# Designing an antibody Fv against KaiB

The target is the bacterial circadian clock protein KaiB.

Target sequence: MTTGKSETSTESTRYKLRLFITGSTPRSTHAIENMQKICKENLEGQYDLEIIDVYENPEATRDLQIIATPTLVKILPEPLRRIIGDLSDKERVLAGLNLAPLAPRKTV

Starting Fv, numbered sequentially along each chain: VH: EVQLVESGGGLVQPGGSLRLSCAASGFTLSSYAMHWVRQAPGKGLEWVASINSDGSRTYYADSVKGRFTISADTSKNTAYLQMNSLRAEDTAVYYCARQDRYNVLSGFEYWGQGTLVTVSS VL: DIQMTQSPSSLSASVGDRVTITCRASQSIKFFLAWYQQKPGKAPKLLIYSASTLQSGVPSRFSGSRSGTDFTLTISSLQPEDFATYYCQQNNFGTPRTFGQGTKVEIK

Predicted structure:
Amino acid sequence: MTTGKSETSTESTRYKLRLFITGSTPRSTHAIENMQKICKENLEGQYDLEIIDVYENPEATRDLQIIATPTLVKILPEPLRRIIGDLSDKERVLAGLNLAPLAPRKTV
Amino acid sequence: EVQLVESGGGLVQPGGSLRLSCAASGFTLSSYAMHWVRQAPGKGLEWVASINSDGSRTYYADSVKGRFTISADTSKNTAYLQMNSLRAEDTAVYYCARQDRYNVLSGFEYWGQGTLVTVSS
Amino acid sequence: DIQMTQSPSSLSASVGDRVTITCRASQSIKFFLAWYQQKPGKAPKLLIYSASTLQSGVPSRFSGSRSGTDFTLTISSLQPEDFATYYCQQNNFGTPRTFGQGTKVEIK
Repeated sequence: MTTGKSETSTESTRYKLRLFITGSTPRSTHAIENMQKICKENLEGQYDLEIIDVYENPEATRDLQIIATPTLVKILPEPLRRIIGDLSDKERVLAGLNLAPLAPRKTV
Repeated sequence: EVQLVESGGGLVQPGGSLRLSCAASGFTLSSYAMHWVRQAPGKGLEWVASINSDGSRTYYADSVKGRFTISADTSKNTAYLQMNSLRAEDTAVYYCARQDRYNVLSGFEYWGQGTLVTVSS
Repeated sequence: DIQMTQSPSSLSASVGDRVTITCRASQSIKFFLAWYQQKPGKAPKLLIYSASTLQSGVPSRFSGSRSGTDFTLTISSLQPEDFATYYCQQNNFGTPRTFGQGTKVEIK
């Protein structure tokens, strides 16, 4: 039940993001590094990034239907969005974070 | 309030067995990875064992592998360290510690105050 | 297993001094390193994770950095309450969580 659960913040949108990985692989590490860079460059001061290893916390995927890793889930602001992969395509990630109106017109 | 309370330490002879308990409160144990870390008197910290949140994966230091078993009982919100074939070098204060479920990069944020295990004739 | 080698084993410094403690991993652990403070008779306290991220509630005089397999904890201006032993920990999930041997910091 995520509809209407947004707190009454009236000034800035605070992003709630979860990155799901499986183990300490190069693909998982790349996803972490890519997402940390994207958040710092585009959302500084406006985000909470949670990084969850499915091996350590298998139950954390419940209710989010995670079928592949790495997967980034934008929980807030609504609507919920999923971005699968190591997040190396910055423009695709920015579009998925609901920043599409500001993204360059390319193969995103 | 998150709390971890270790118990079950004491004096035991070499070759003996002991079971340590880590009672958790303020959170649901089944949601977090848990760890045991020991410290011999006057010495540094040594990681001993880890268990993931649903118990499906366990990890051990080479020095205890085959002798120690980490487990958890979610109905009692308690983690355990079963220690068999104890040796003098296992003498230490044993801490349990919790890792943040929402940040795999985090260290051990919460620790108990420890329980002393002494292995001596 | 990955070995973590700290230096120095002990040091003595005055209030206000810049203190540097180093930790070397025997092989690459990327940025999966934590620093802890431990006072006599107490459990360790987490200071830094991910090599350079400050734990909530930890004073900003503490900082961490990484160069390859070499990691540094810096206290920019030593305070009386910083008298303690400091440990690094290799914290790569799914692997042994190896600690360094510790560095005792004494206040002159």

All structures and binding outcomes here are computational estimates, and none has been measured.

## The edges of CDR-H3 and CDR-L3

The first candidate combines VH Y102F with VL F93L. VH Y102 rests against target E50 and forms a backbone hydrogen bond with target I51, while VL F93 covers target I21, G23, S24 and D53. Following these edits, the target is predicted to be bound better than by the starting design.

VH F102 keeps the tyrosine's contacts and adds target I52. VL L93 gives up target I21 but hydrogen-bonds through its backbone to target S24, while VL N92 trades its own bond to that serine for packing. Removing the tyrosine hydroxyl may suit the nonpolar isoleucine, though neither edit can be credited alone. Both are carried forward.

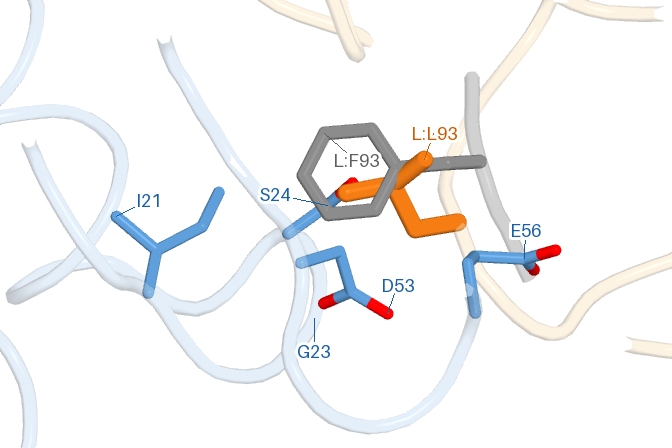
VL F93L beside target I21, G23, S24 and D53, with the old side chain gray, the new one orange and target residues blue. Each close-up shows one of several predicted models, with close polar atoms joined by dashes; the discussion ignores those that don't recur across predictions.

The next candidate pairs VH S30L with VL L93D. VH S30 only grazes target E59, whereas VL L93 meets target G23, S24 and D53. There is reason to expect that these edits make binding much weaker. No reliable complex emerges, and both are dropped. One plausible cause is repulsion between the new aspartate and target D53.

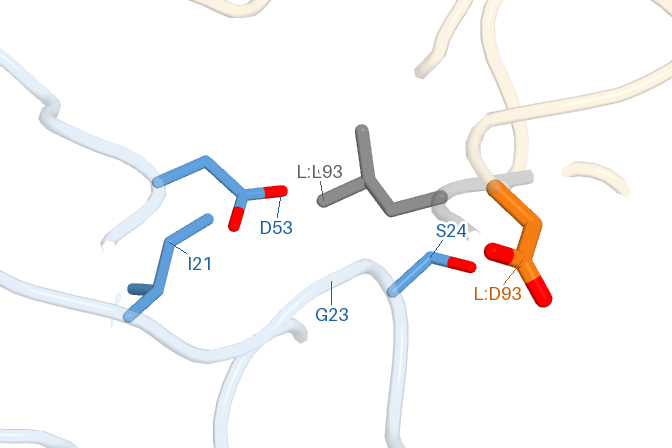
VL L93D with target G23, S24 and D53.

VH S31K and VH L105P alter a serine lightly touching target N57 and E59, and a leucine lying against target I32 and I51. This form of the binder is predicted to grip the target less tightly than the best design so far.

The backbone of VH K31 bonds to target N57, but VH P105 holds no steady contact. VH F102 also loses its backbone bond to target I51, and VL N92 leaves target S24. Proline probably removes hydrophobic reach and distorts CDR-H3. Neither edit is kept.

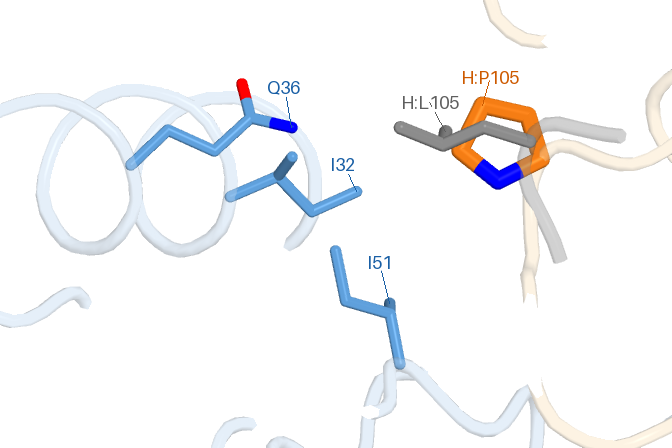
VH L105P with target I32, Q36 and I51.

VH R57Y replaces an arginine lying against target Y55, while VL L93F restores the original ring in place of the leucine at target G23, S24 and D53. By the model's reckoning, this variant is a far weaker binder than the best design so far. Its placement is uncertain, and it is set aside. Since the starting design accommodates VL F93, suspicion falls more on VH R57Y.

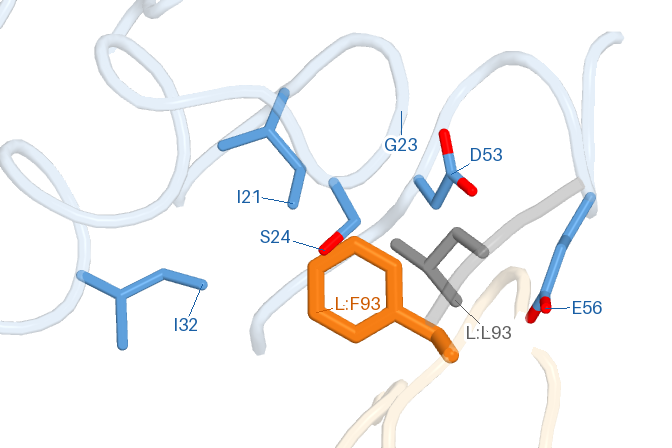
VL L93F with target I21, G23, S24 and D53.

## Contacts around target S24 and E56

VL F32D changes a ring that sits against target S24 and T29. On evaluation, this candidate is predicted to bind far more weakly than the best design so far, and it is discarded. There is no dependable structure to inspect, but a short, charged aspartate probably cannot replace the ring's broad packing surface.

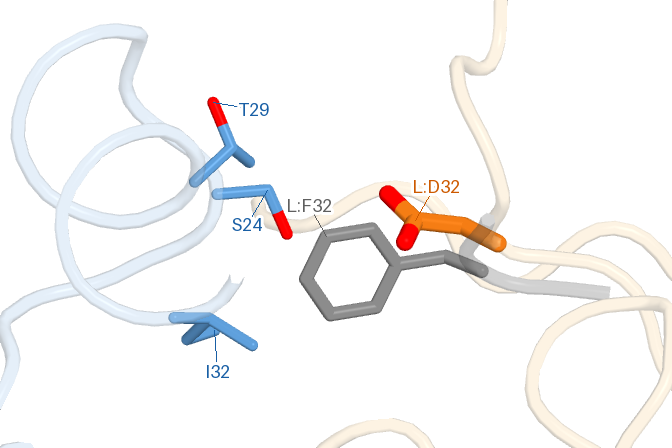
VL F32D laid onto the earlier design's pose, with target S24, T29 and I32.

VH N103M comes with VL R97S. VH N103 brushes target I51, and VL R97 forms a salt bridge with target E56. Following these edits, the target is expected to be bound far worse than by the best design so far. The complex cannot be modelled with confidence, and neither edit stays. Losing a positive charge beside target E56 is a likely cause, although the methionine may contribute.

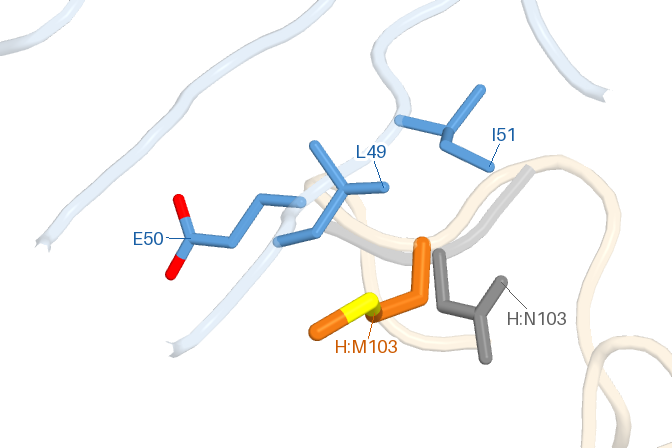
VH N103M with target L49, E50 and I51.

VH S53P and VH R57Y both lie in CDR-H2. VH S53 hydrogen-bonds to the backbone of target E56 and touches target N57, while VH R57 meets target Y55. The prediction is that this pair makes binding much weaker. No trustworthy pose results, and the pair is rejected. Proline lacks the amide hydrogen and hydroxyl with which serine donates hydrogen bonds, but the recurring VH R57Y could also be responsible.

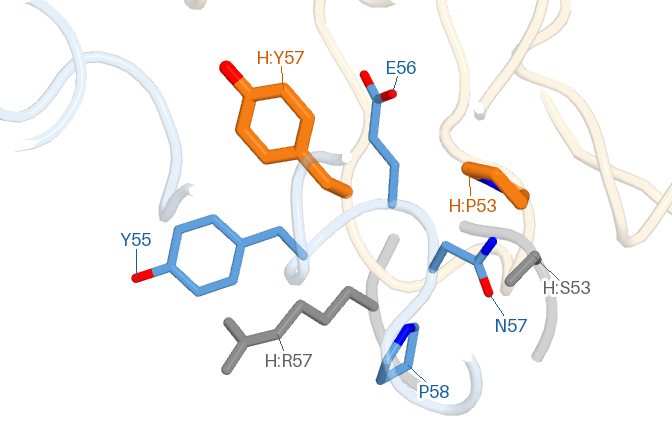
VH S53P and VH R57Y with target Y55, E56, N57 and P58.

VL F32N and VL R97N put asparagine in place of the ring at target S24 and T29 and of the arginine paired with target E56. This form is computed to grip the target far less tightly, and it is not kept. Its contacts are unresolved. The result fits a need for aromatic packing at one site and positive charge at the other, without separating the two.

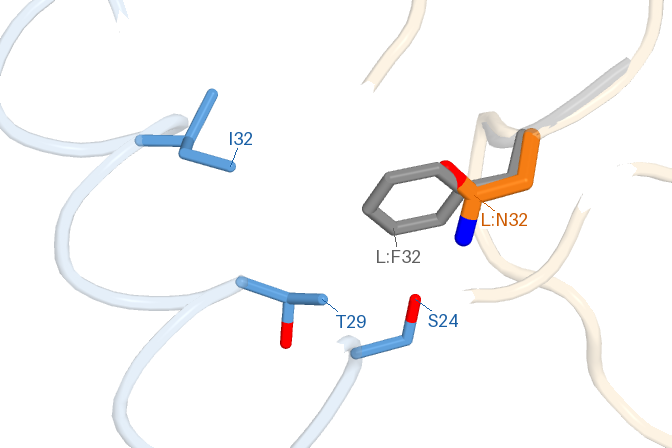
VL F32N laid onto the earlier design's pose, with target S24, T29 and I32.

The next candidate carries VH N52H and VH F102R. VH N52 bonds to the backbone of target Y55 and touches target E56, while VH F102 lies along target E50, I51 and I52. By the model's reckoning, this variant is about as good a binder as the best design so far.

The pose shifts, and VH H52 now bonds to the backbone of target E56. VH R102 keeps the backbone bond to target I51 and forms a salt bridge with target E50, but it approaches the like charge of target R18. VH R101 picks up target E56 and N57 as VH S53 releases them, and VH N103 gains a backbone bond to target I51. Gains and losses appear to cancel, and the edits are not adopted.

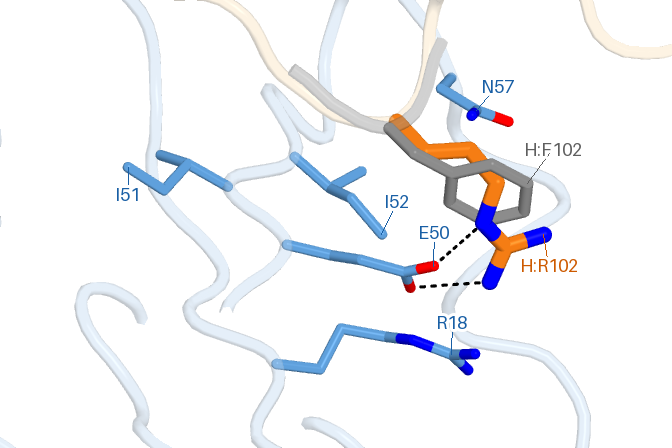
VH F102R with target R18, E50, I51 and I52.

VH S56V and VL N92S change a serine at the fringe of target P58 and an asparagine resting on target S24. When evaluated, this candidate is predicted to bind much more weakly than the best design so far. It yields no convincing complex and is dropped. These modest contacts do not readily explain so large a loss.

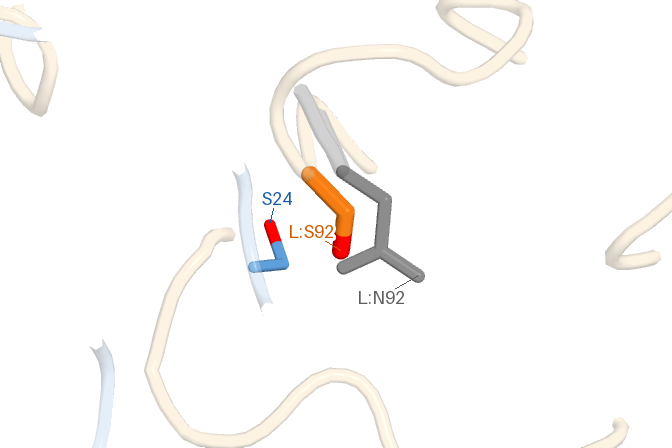
VL N92S with target S24.

## The target helix and its neighbouring loop and strand

VL F31I replaces a ring spread across T29, I32 and E33 on a target helix. Following this edit, the target is predicted to be bound worse than by the best design so far. VL I31 merely skims target Q36, although VH V104 gains contact with target I52. Hydrophobicity alone seems insufficient here, since a compact, branched side chain cannot span the helix as a flat ring does. VL F31 stays.

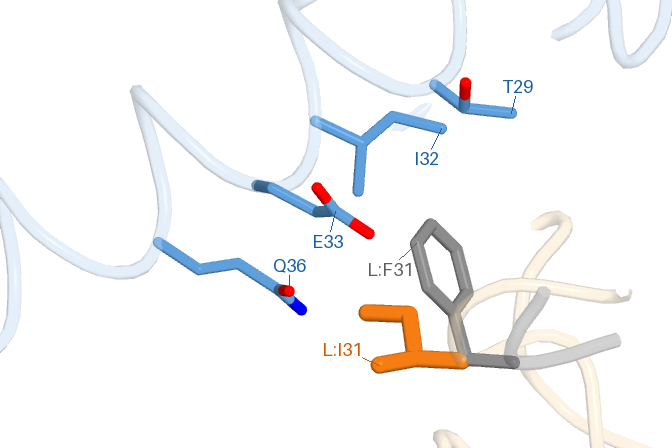
VL F31I with target T29, I32, E33 and Q36.

VL N92D and VL G94F alter the asparagine touching target S24 and a glycine with no lasting target contact. There is reason to expect that these edits make binding far weaker. The binder cannot be placed reliably, and both are abandoned. A bulky ring may crowd CDR-L3 or disfavor a turn that glycine permits, and the added negative charge may also matter.

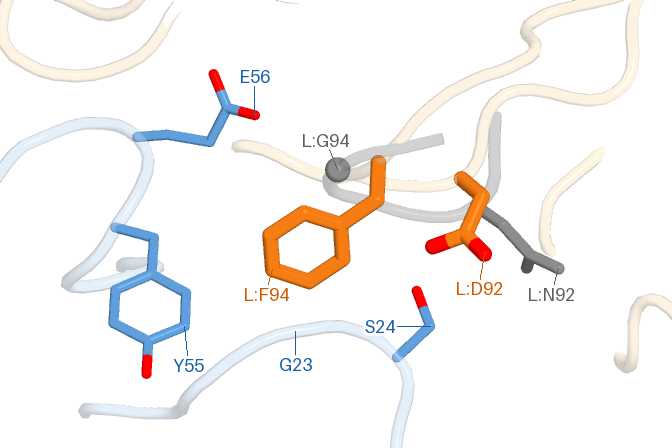
VL N92D and VL G94F laid onto the earlier design's pose, with target G23, S24, Y55 and E56.

VH V104L lengthens a residue that pairs its backbone with target I51 and nestles against target I51 and D53. The leucine form is predicted to grip the target far less tightly, so valine is retained. No reliable pose shows why. Valine's beta branching favors the extended backbone used in strand pairing, and the space may be too tight for leucine.

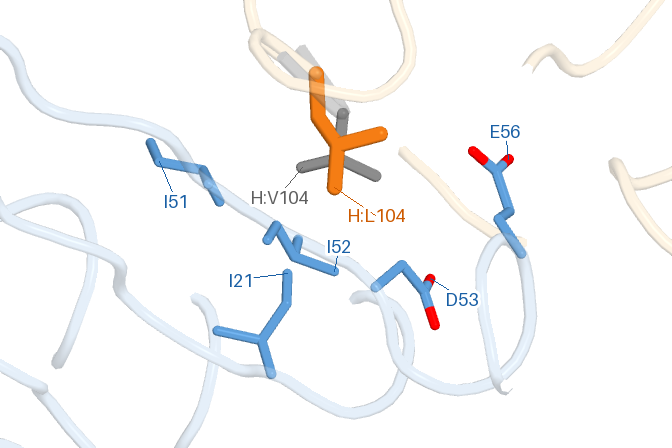
VH V104L with target I21, I51, I52 and D53.

## The heavy-chain loops near target E56 and E59

VH Q99R replaces a glutamine that hydrogen-bonds to target E56 in the starting design but only grazes it in the best design so far. By the model's reckoning, this variant is a stronger binder.

VH R99 forms a salt bridge with target E56. Nearby, VH V104 gains target I52 and VH L105 loses target I51. Arginine's length and charge probably turn a marginal contact into a useful ion pair. The edit is carried forward.

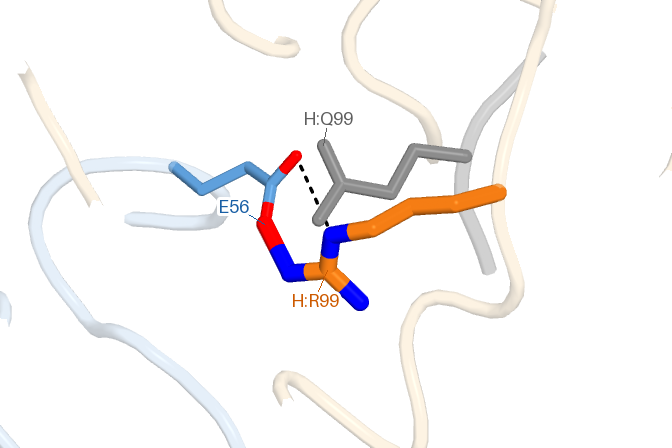
VH Q99R with target E56.

VH S53N is paired with VL F32H. VH S53 now hydrogen-bonds to target E59 as well as the backbone of target E56, and touches target N57. VL F32 lightly contacts target S24, T29 and I32. On evaluation, this candidate is expected to bind far more weakly than the best design so far. Its pose is uncertain, and it is discarded. Asparagine may be too large for the serine's site, and histidine is another polar substitute for VL F32.

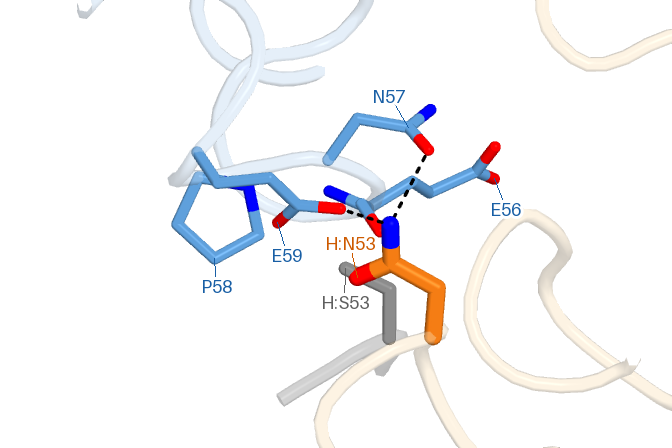
VH S53N with target E56, N57, P58 and E59.

VH S30L and VH L105P now appear together, replacing the serine at the margin of target E59 and the leucine against target I32. Following these edits, the target is predicted to be bound far worse than by the best design so far.

VH L30 still only brushes target E59, and VH P105 scarcely reaches target I32, although VH S53 gains a bond to target N57. Both candidates containing this proline lose ground, making it the likelier culprit, but the contacts do not explain the larger drop here. Neither edit is kept.

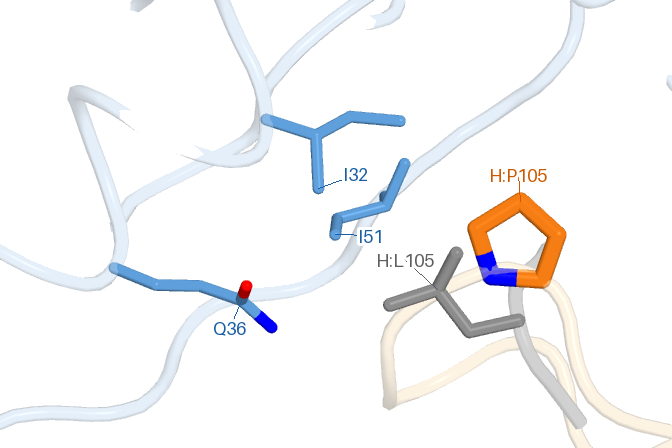
VH L105P with target I32, Q36 and I51.

VH D100E and VH E109A change CDR-H3 residues that have no steady contact with the target. There is reason to expect that these edits make binding stronger.

Neither new residue engages the target, but VH F102 gains packing against target N57 and A60, while VH S53 loses target N57. The effect is presumably indirect: the loop may settle differently, or losing a negative charge may ease its approach to an acidic surface. Both edits are kept.

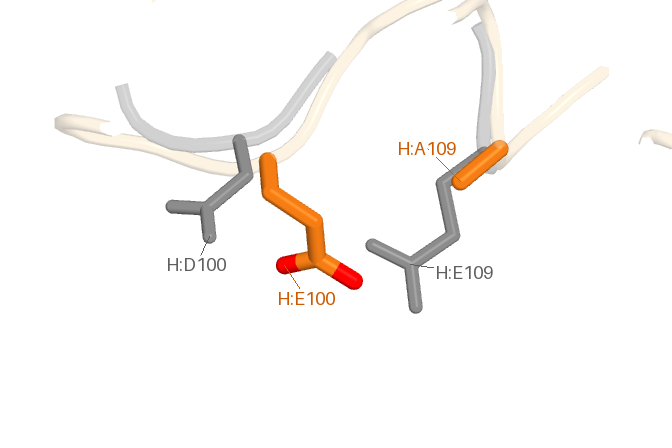
VH D100E and VH E109A, with no target residue close enough to be drawn.

## The interface as a whole

The best design overall carries VH Q99R, D100E, Y102F and E109A together with VL F93L. It is predicted to bind far better than the starting design, and its interface is modelled with confidence.

Final sequence: VH: EVQLVESGGGLVQPGGSLRLSCAASGFTLSSYAMHWVRQAPGKGLEWVASINSDGSRTYYADSVKGRFTISADTSKNTAYLQMNSLRAEDTAVYYCARRERFNVLSGFAYWGQGTLVTVSS VL: DIQMTQSPSSLSASVGDRVTITCRASQSIKFFLAWYQQKPGKAPKLLIYSASTLQSGVPSRFSGSRSGTDFTLTISSLQPEDFATYYCQQNNLGTPRTFGQGTKVEIK

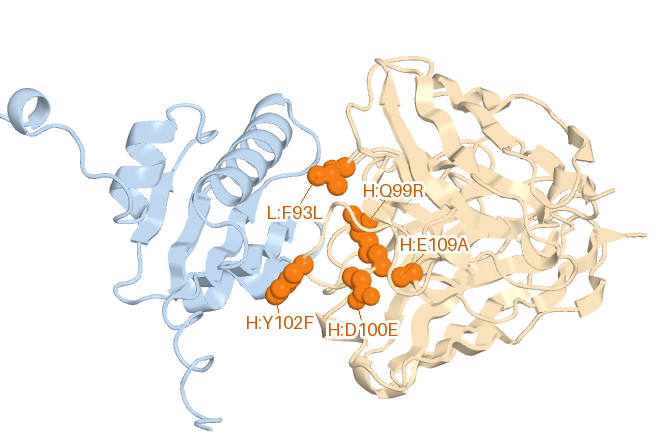
The final complex, with the target pale blue, the binder pale orange and side chains that differ from the start as orange spheres.

The predictions favor a CDR-H3 that lies along the target strand, with the backbones of VH F102, N103 and V104 bonded to target I51. They prefer compact valine to leucine at VH 104, and leucine at VH 105 to cover target I32. Phenylalanine packs broadly at VH 102, although arginine is tolerated alongside VH N52H.

The target's acidic residues favor positive partners. VH R99 pairs with target E56, VH R101 with target E59 and VL K30 with target E33, though only the first is tested directly. Small polar side chains at VH N52 and S53 suit the backbone of target Y55 and E56. On the light chain, the predictions favor phenylalanine at VL 31 and 32 near the target helix, and leucine at VL 93 against target G23 and S24.

The clearest changes to avoid are VH V104L, VL F31I and VL F32D, each of which weakens predicted binding alone. Paired edits also argue, less decisively, against proline at VH 53 or 105, tyrosine at VH 57, acidic residues at VL 92 or 93, bulk at VL 94 and removal of VL R97.